The target was the HSR domain of interferon-induced protein 75 from Mus caroli.

Target sequence: MFTLTKALEKALLQHFIYMKVNIAYAINKSFPFFETLRDNSFITERMYKESLEACQNLVPLSKVVHNILTSLEQTFQPSVLLTLFSQVNLREYPSLVAIFRSFRNVGY

Starting antibody Fv, numbered sequentially along each chain: VH: QVQLQESGPGLVKPSQTLSLTCSFSGFSLSTSGEYVGWIRQPSGKGLEWLAHILWKDNKIYNPSLKSRLTISKDTSKNQVSLKITSVTAADTAVYFCARDDDDSSALGSWGQGTLVTVSS VL: DIQMTQSTSSLSASVGDRVTITCRASQSVNNMLNWYQQKPGKAVKLLIYWANDLQSGVPSRFSGSGSGTDYTLTISSLQQEDFATYFCQQELLYPLTFGQGTKLEIK

This is the structural model for those sequences.
Amino acid sequence: MFTLTKALEKALLQHFIYMKVNIAYAINKSFPFFETLRDNSFITERMYKESLEACQNLVPLSKVVHNILTSLEQTFQPSVLLTLFSQVNLREYPSLVAIFRSFRNVGY
Amino acid sequence: QVQLQESGPGLVKPSQTLSLTCSFSGFSLSTSGEYVGWIRQPSGKGLEWLAHILWKDNKIYNPSLKSRLTISKDTSKNQVSLKITSVTAADTAVYFCARDDDDSSALGSWGQGTLVTVSS
Amino acid sequence: DIQMTQSTSSLSASVGDRVTITCRASQSVNNMLNWYQQKPGKAVKLLIYWANDLQSGVPSRFSGSGSGTDYTLTISSLQQEDFATYFCQQELLYPLTFGQGTKLEIK
């Protein structure tokens, strides 16, 4: 668990908002993006099921992901970044690596 | 093939400024996503990360040394420079430059290092 | 700052041995943990990134494990060329920090 100043937390949120589209495009397959968020309690079981149903009903994956990111923005917990940039996600979504590095740079 | 090579003065007197150059090939620091860093190792001791410079010219310094460090780049020459002011014997070390790996953010390619001794 | 500790500064082992080197972080590093090999007069070599991912070109006898604060590098069957110093390094947060190193000596 990280102890963050209010200024750093605000900067992380601003960067998250700035990067939402880039993150959405990096998530090019559904597994395990939604599962890591649900398993770590960042989205509810309802949000998880609705997202999977949307994908099954041919809503574009990037739009479904962007909607989830918008929900995470509204209740932003900086710890969500540890789940988003977990090893499994960085391995499965190579385009997230550059985005992870950009978050590490916040505050410098 | 990515290659990096450090060059430096070898010997520097206390209180002077230590200047180092990293010359590299196989990539350009103007390319989006490129990071080059400096790491040092005092004799018989561990590694200490000093600074990173990014393709966007952002500069990230180790806070313990920030007041004495200046990193810069010359993209047309494929070079990165590091300056350390007001050196003491504690700055005697082998200095390495390194490029972050494309597939991870680890320090994937290193130079062989250059020894700098601070001695009167 | 996240401090990295390698409690063993040197190990002696024979060719063919299984060798384990440990690394402890002062706080969780979320598997953002790398292992490097250093030989005198040569460039430092990345072995393992993200705790257990093998860098391209590194022999499969090297493996990484661990999570949270406790991480391990294993060499399954030590070879003559593995005589070196090994460093762990966390990449979760700046400043990037290294363990002090473990020197592997051949008996």
């Amino acid at each position: 668990m990280f102890t963050l100043t209010k200024a750093l937390e605000k900067a992380l949120l601003q960067h998250f908002i700035y990067m939402k589209v880039n993150i959405a495009y990096a998530i090019n397959k559904s597994f395990p993006f939604f599962e890591t968020l649900r398993d770590n309690s960042f989205i509810t079981e309802r949000m998880y099921k609705e997202s999977l149903e949307a994908c099954q009903n041919l809503v574009p994956l990037s739009k479904v992901v962007h909607n989830i990111l918008t929900s995470l923005e509204q209740t932003f917990q900086p710890s969500v970044l540890l789940t988003l940039f977990s090893q499994v996600n960085l391995r499965e979504y190579p385009s997230l690596v550059a985005i992870f590095r950009s978050f590490r740079n916040v505050g410098y | 093939q990515v290659q990096l090579q450090e060059s430096g003065p070898g010997l520097v007197k206390p209180s002077q400024t230590l200047s180092l150059t990293c010359s590299f090939s196989g990539f350009s620091l103007s390319t989006s996503g490129e990071y080059v860093g400096w790491i040092r190792q005092p004799s018989g001791k561990g590694l200490e990360w000093l600074a990173h410079i990014l393709w966007k010219d952002n500069k990230i310094y180790n806070p313990s040394l920030k007041s004495r460090l200046t990193i810069s780049k010359d993209t047309s020459k494929n070079q990165v420079s590091l300056k350390i002011t007001s050196v003491t014997a504690a700055d005697t070390a082998v200095y390495f430059c390194a490029r972050d790996d494309d597939d991870s953010s680890a320090l994937g390619s290193w130079g062989q290092g250059t020894l700098v001794t601070v001695s009167s | 700052d996240i401090q990295m500790t390698q409690s063993t500064s040197s190990l002696s082992a024979s060719v063919g041995d299984r060798v384990t080197i440990t690394c402890r972080a002062s706080q969780s590093v979320n598997n953002m943990l790398n292992w490097y090999q250093q030989k005198p007069g040569k460039a430092v070599k990345l072995l393992i990134y993200w705790a257990n991912d093998l860098q391209s070109g590194v022999p499969s006898r090297f493996s990484g494990s661990g999570s949270g604060t406790d991480y391990t590098l294993t060499i399954s069957s030590l070879q003559q060329e593995d005589f070196a110093t090994y460093f762990c390094q966390q990449e979760l947060l700046y400043p990037l920090t290294f363990g002090q190193g473990t020197k592997l000596e051949i008996k």

All structures and binding effects described here came from computation, not from measurement.

The light-chain mutation N30K, in CDR-L1, was predicted to destabilize the complex. Asparagine had rested against target L82 and hydrogen-bonded to its backbone, whereas lysine only grazed target L82 and Q87. A short amide probably matched the distance to that backbone better than a long, flexible amine did.

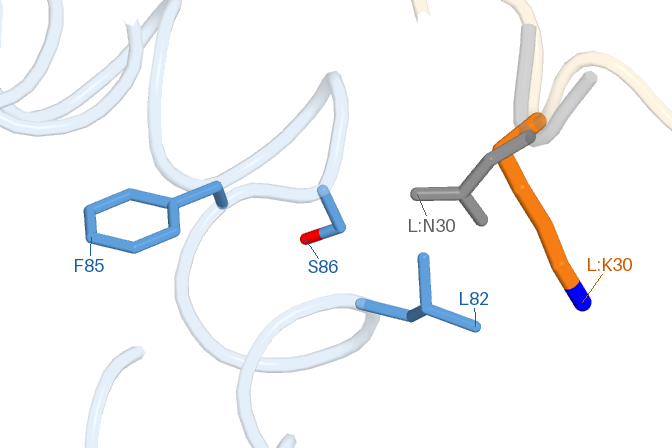
Light-chain N30K beside target L82, F85 and S86, with the old side chain gray, the new one orange and target residues blue. Each close-up shows one of several predicted models, with close polar atoms joined by dashes; a bond that most other predictions lack is treated as absent in the text.

With heavy-chain S104M, in CDR-H3, the modelled interface deteriorated sharply. Serine had only brushed target V97, and methionine found no lasting contact. Neighboring heavy-chain S105 lost its packing against target R101, suggesting that the larger side chain disturbed the loop.

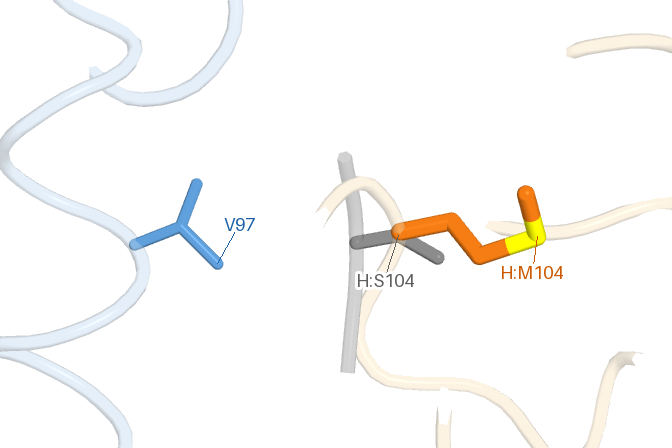
Heavy-chain S104M near target V97.

Light-chain W50L, in CDR-L2, was predicted to destabilize the complex severely. Tryptophan had covered target Q87, L90, R91 and V97 and made a backbone hydrogen bond to Q87. The mutant could not be placed reliably on the target, plausibly because leucine could not replace so broad an aromatic surface.

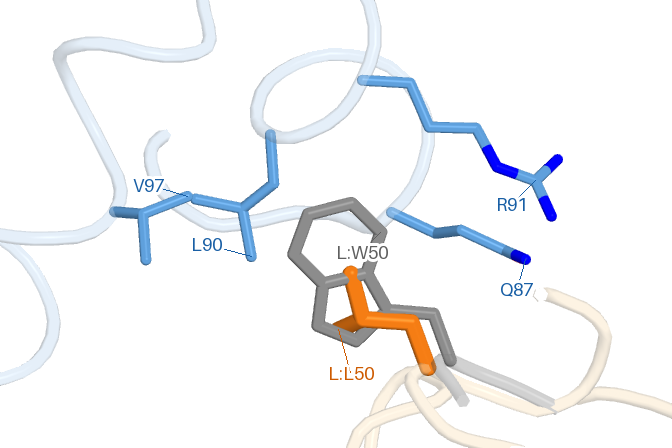
Light-chain W50L among target Q87, L90, R91 and V97.

Heavy-chain G33W, in CDR-H1, caused a large deterioration of the modelled interface. Glycine had hydrogen-bonded through its backbone to target R101. Tryptophan may have crowded that close approach, although the mutant's binding mode was too uncertain to show this.

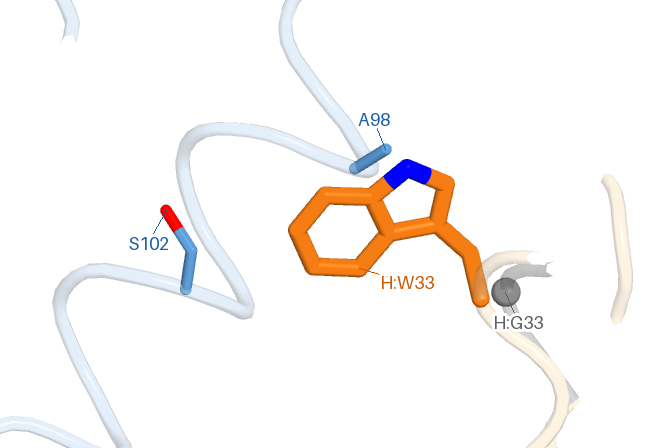
Heavy-chain G33W with target A98 and S102.

Light-chain Y94L, in CDR-L3, was predicted to stabilize the complex. Like tyrosine, leucine packed against target R104 and Y108 and made a backbone hydrogen bond to Y108. The gains lay elsewhere: heavy-chain I60 reached target N105, and heavy-chain P63 reached target Y108. The smaller hydrophobic side chain may have let the surfaces settle together, although both contacts had also appeared in poorer mutants. Y94L was carried forward.

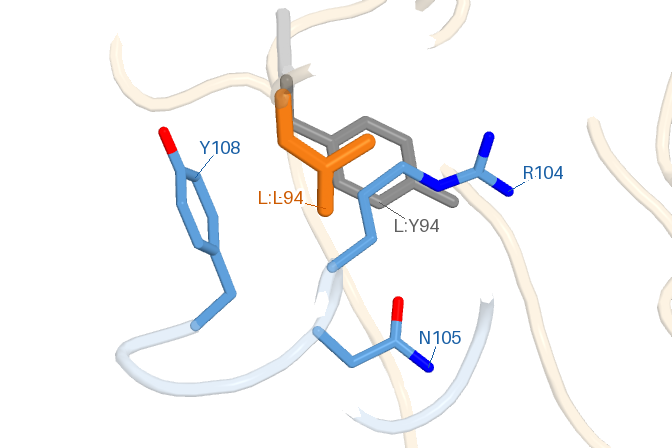
Light-chain Y94L beside target R104, N105 and Y108.

On this background, heavy-chain Y35E, in CDR-H1, left the modelled interface about as favorable as before. Tyrosine had packed against target R101 and hydrogen-bonded to target N105. Glutamate kept the packing and exchanged the hydrogen bond for a salt bridge to R101, while heavy-chain D100 switched its own bridge from target R101 to R104. Gains and losses apparently balanced, and tyrosine was retained.

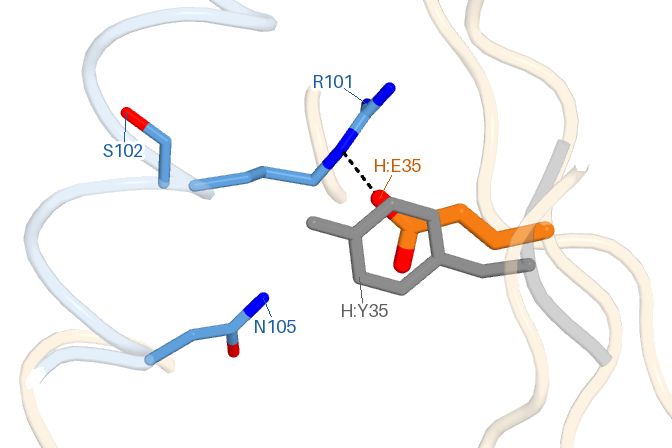
Heavy-chain Y35E with target R101, S102 and N105.

A mutant combining heavy-chain I60N, in CDR-H2, with light-chain N30H, E91Q and L94Y was predicted to destabilize the complex greatly. The replaced residues had contacted target L82, R104, N105 and Y108, but no dependable structure emerged for their successors. Restoring tyrosine undid a favorable mutation, though its share of the loss could not be separated from the others.

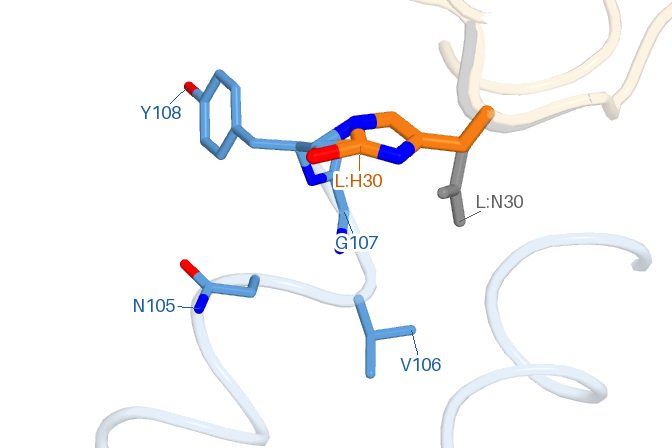
Light-chain N30H with target N105, V106, G107 and Y108, the old binder overlaid on the new pose.

After heavy-chain Y35I, the modelled interface deteriorated. Isoleucine still lay against target R101 but could not hydrogen-bond to target N105, and heavy-chain G33 lost its backbone bond to R101. Comparison with tyrosine and glutamate suggested that this position needed a polar interaction as well as packing.

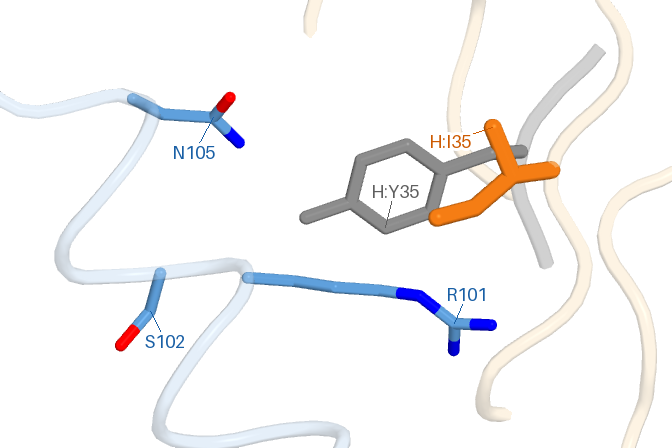
Heavy-chain Y35I near target R101, S102 and N105.

Heavy-chain G33W, now made in the presence of light-chain L94, was predicted to destabilize the complex strongly. This time the structure could be interpreted. Tryptophan hardly met target R101, the backbone hydrogen bond was gone, and heavy-chain Y35 lost its hold on target R101 and N105. Bulk at one position seemed to have displaced a useful neighbor.

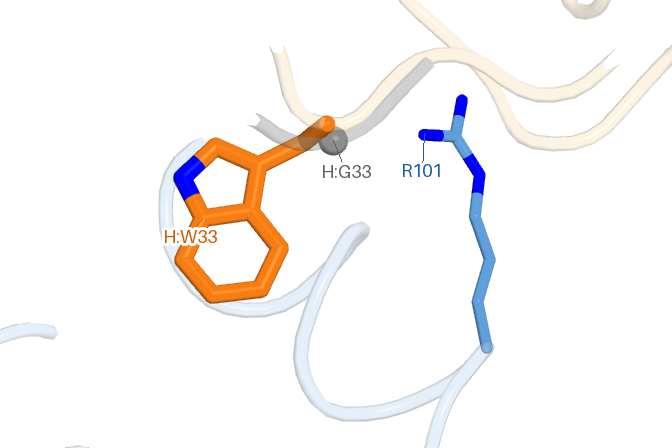
Heavy-chain G33W beside target R101.

When heavy-chain G33W and S105W were combined with light-chain M32Y and N52W, the modelled interface deteriorated greatly. The two heavy-chain positions had contacted target R101, and the light-chain pair had engaged target Q87, L90, R91 and F100. With large aromatics at all four, the binder had no well-defined placement. G33W had been damaging alone, so little could be concluded about the rest.

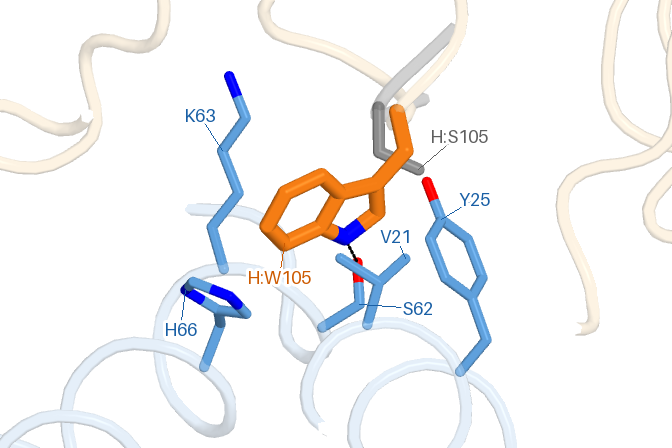
Heavy-chain S105W with target V21, Y25, S62, K63 and H66, the old binder overlaid on the new pose.

Heavy-chain Y61N, in CDR-H2, made little difference to predicted stability. Both side chains merely skimmed target Y108, as befitted a peripheral position. New packing by light-chain L93 and L96 against target F2 and R104, respectively, brought no clear benefit, and the mutation was not kept.

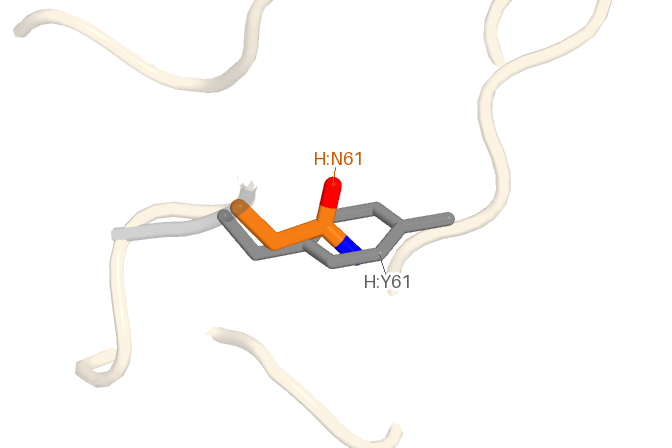
Heavy-chain Y61N, with no target residue near enough to draw.

Heavy-chain Y35Q and S104V, together with light-chain W50F and L94W, were predicted to destabilize the complex. In the heavy chain, Q35 lost the hydrogen bond to target N105 and V104 found no steady partner. In the light chain, F50 still covered target L90, R91 and V97 but released Q87, while W94 exchanged the backbone bond to target Y108 for a hydrogen bond to N105. The whole binder shifted, and no single mutation could be blamed.

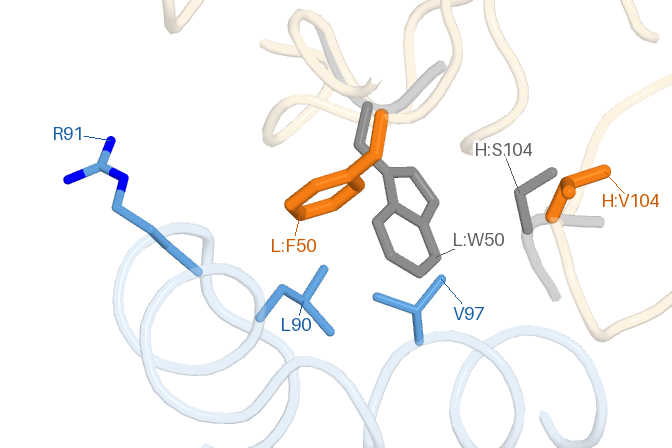
Light-chain W50F and heavy-chain S104V with target L90, R91 and V97, the old binder overlaid on the new pose.

With heavy-chain D100E, in CDR-H3, the modelled interface improved. Aspartate had formed a salt bridge with target R101 alone. Glutamate bridged both target R101 and R104 and packed against R101, while light-chain L96 gained contact with R104. One extra methylene probably gave the same charge enough reach to serve both arginines. Heavy-chain D100E joined light-chain Y94L in the best design so far.

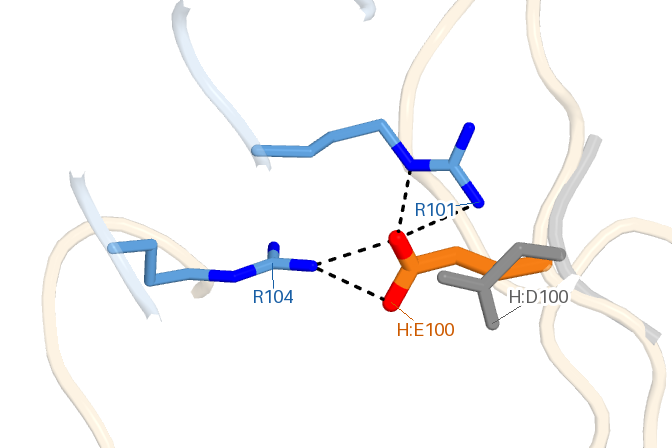
Heavy-chain D100E with target R101 and R104.

Heavy-chain Y35G was predicted to destabilize this complex. Removing the side chain removed both the packing against target R101 and the hydrogen bond to target N105. A new backbone bond from heavy-chain D101 to target R101 apparently did not compensate.

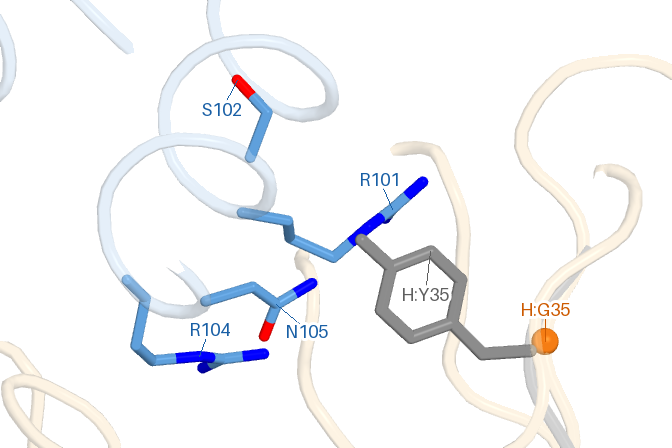
Heavy-chain Y35G near target R101, S102, R104 and N105.

In a mutant carrying heavy-chain Y35E and light-chain M32L, E91Q and L94Y, the modelled interface deteriorated sharply. Light-chain L32 and Y94 kept their predecessors' contacts, but neutral light-chain Q91 lost a salt bridge to target R104. Heavy-chain E35 traded the bond to target N105 for a bridge to R101. The contacts of heavy-chain I60 and P63 that had accompanied Y94L also vanished, consistent with a cost from reversing it.

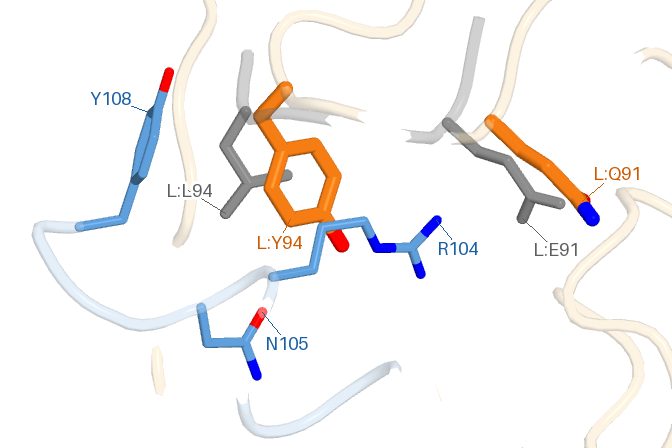
Light-chain L94Y and E91Q beside target R104, N105 and Y108.

Combining heavy-chain Y35E and I60N with light-chain N52S and E91Q left predicted stability essentially unchanged. Heavy-chain E35 bridged to target R101, light-chain S52 preserved hydrogen bonds to target Q87 and R91, and light-chain Q91 replaced its salt bridge to target R104 with a hydrogen bond. Packing around target Y108 was lost, so the contacts did not fully explain the tolerance. The mutant was not retained, but because it shared Y35E and E91Q with the preceding one, it pointed toward light-chain L94Y or M32L as a source of that earlier loss.

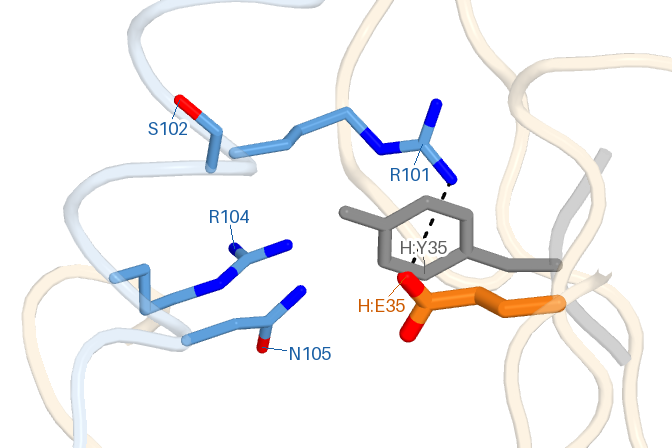
Heavy-chain Y35E with target R101, S102, R104 and N105.

Heavy-chain D102E, in CDR-H3, had no appreciable effect on the modelled interface and was set aside. Either acid made only glancing contact with target V97 and R101. Unlike the same substitution at heavy-chain position 100, it created no salt bridge.

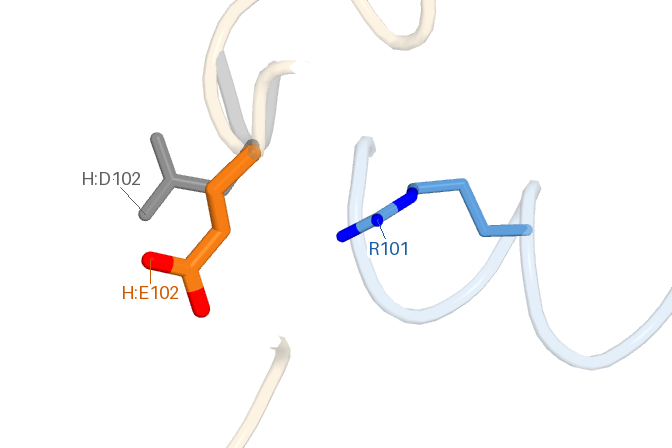
Heavy-chain D102E near target R101.

Heavy-chain T31F and G33N, in CDR-H1, with D102P and S105G, in CDR-H3, were predicted to stabilize the complex slightly. Heavy-chain N33 kept the backbone bond to target R101 and added packing against target A98, suggesting room for a modest side chain. Heavy-chain F31 made no steady contact, P102 remained marginal, and G105 gave up serine's packing against target F100 and R101. Elsewhere, heavy-chain Y35 and E100 gained hydrogen bonds with target R101, as did heavy-chain H52 with target N105. All four mutations were kept, though none could be credited individually.

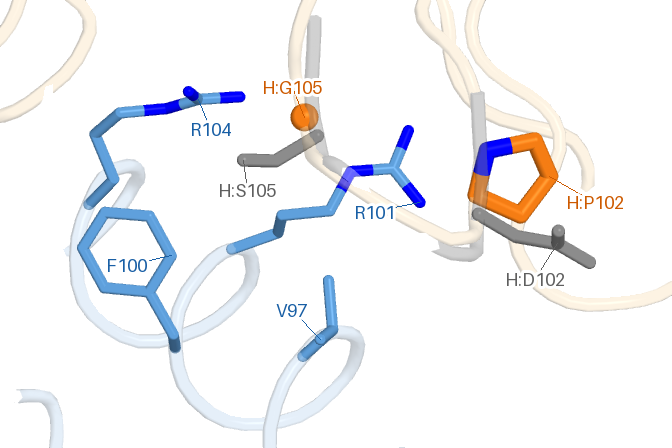
Heavy-chain S105G and D102P with target V97, F100, R101 and R104.

The best design overall thus carried light-chain Y94L and heavy-chain T31F, G33N, D100E, D102P and S105G. Its interface was modelled with confidence, and its complex was predicted to be far more stable than the starting one.

Final sequence: VH: QVQLQESGPGLVKPSQTLSLTCSFSGFSLSFSNEYVGWIRQPSGKGLEWLAHILWKDNKIYNPSLKSRLTISKDTSKNQVSLKITSVTAADTAVYFCAREDPDSGALGSWGQGTLVTVSS VL: DIQMTQSTSSLSASVGDRVTITCRASQSVNNMLNWYQQKPGKAVKLLIYWANDLQSGVPSRFSGSGSGTDYTLTISSLQQEDFATYFCQQELLLPLTFGQGTKLEIK

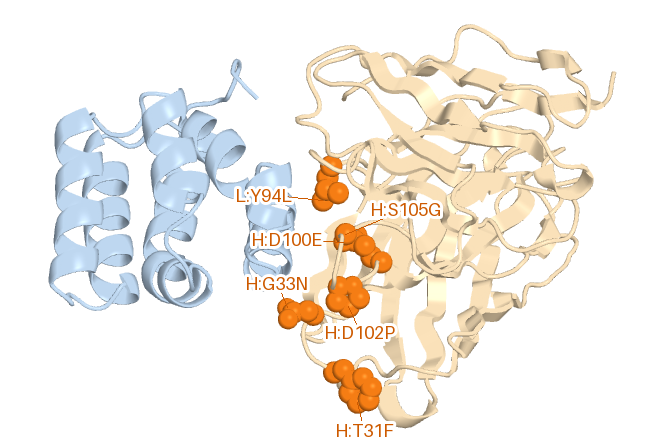
The whole final complex, with the target pale blue, the binder pale orange and side chains that differ from the start as orange spheres.

For this target, the predictions favored an acid long enough to reach both target R101 and R104, supplied by heavy-chain E100. Beside it, they favored a side chain at heavy-chain position 35 that could both pack and make a polar contact, as tyrosine and glutamate did, and glycine or a modest asparagine at heavy-chain position 33. Target Q87, L90, R91 and V97 were best served by the broad ring of light-chain W50, accompanied by hydrophobic M32 and polar N52 and D53 of the same chain. At the edges of the site, light-chain N30 suited the backbone of target L82, and leucine was preferred to tyrosine at light-chain position 94, against target R104 and Y108.

The substitutions predicted to be worth avoiding were, in the heavy chain, tryptophan at 33, isoleucine or glycine at 35 and methionine at 104, and, in the light chain, lysine at 30 and leucine at 50.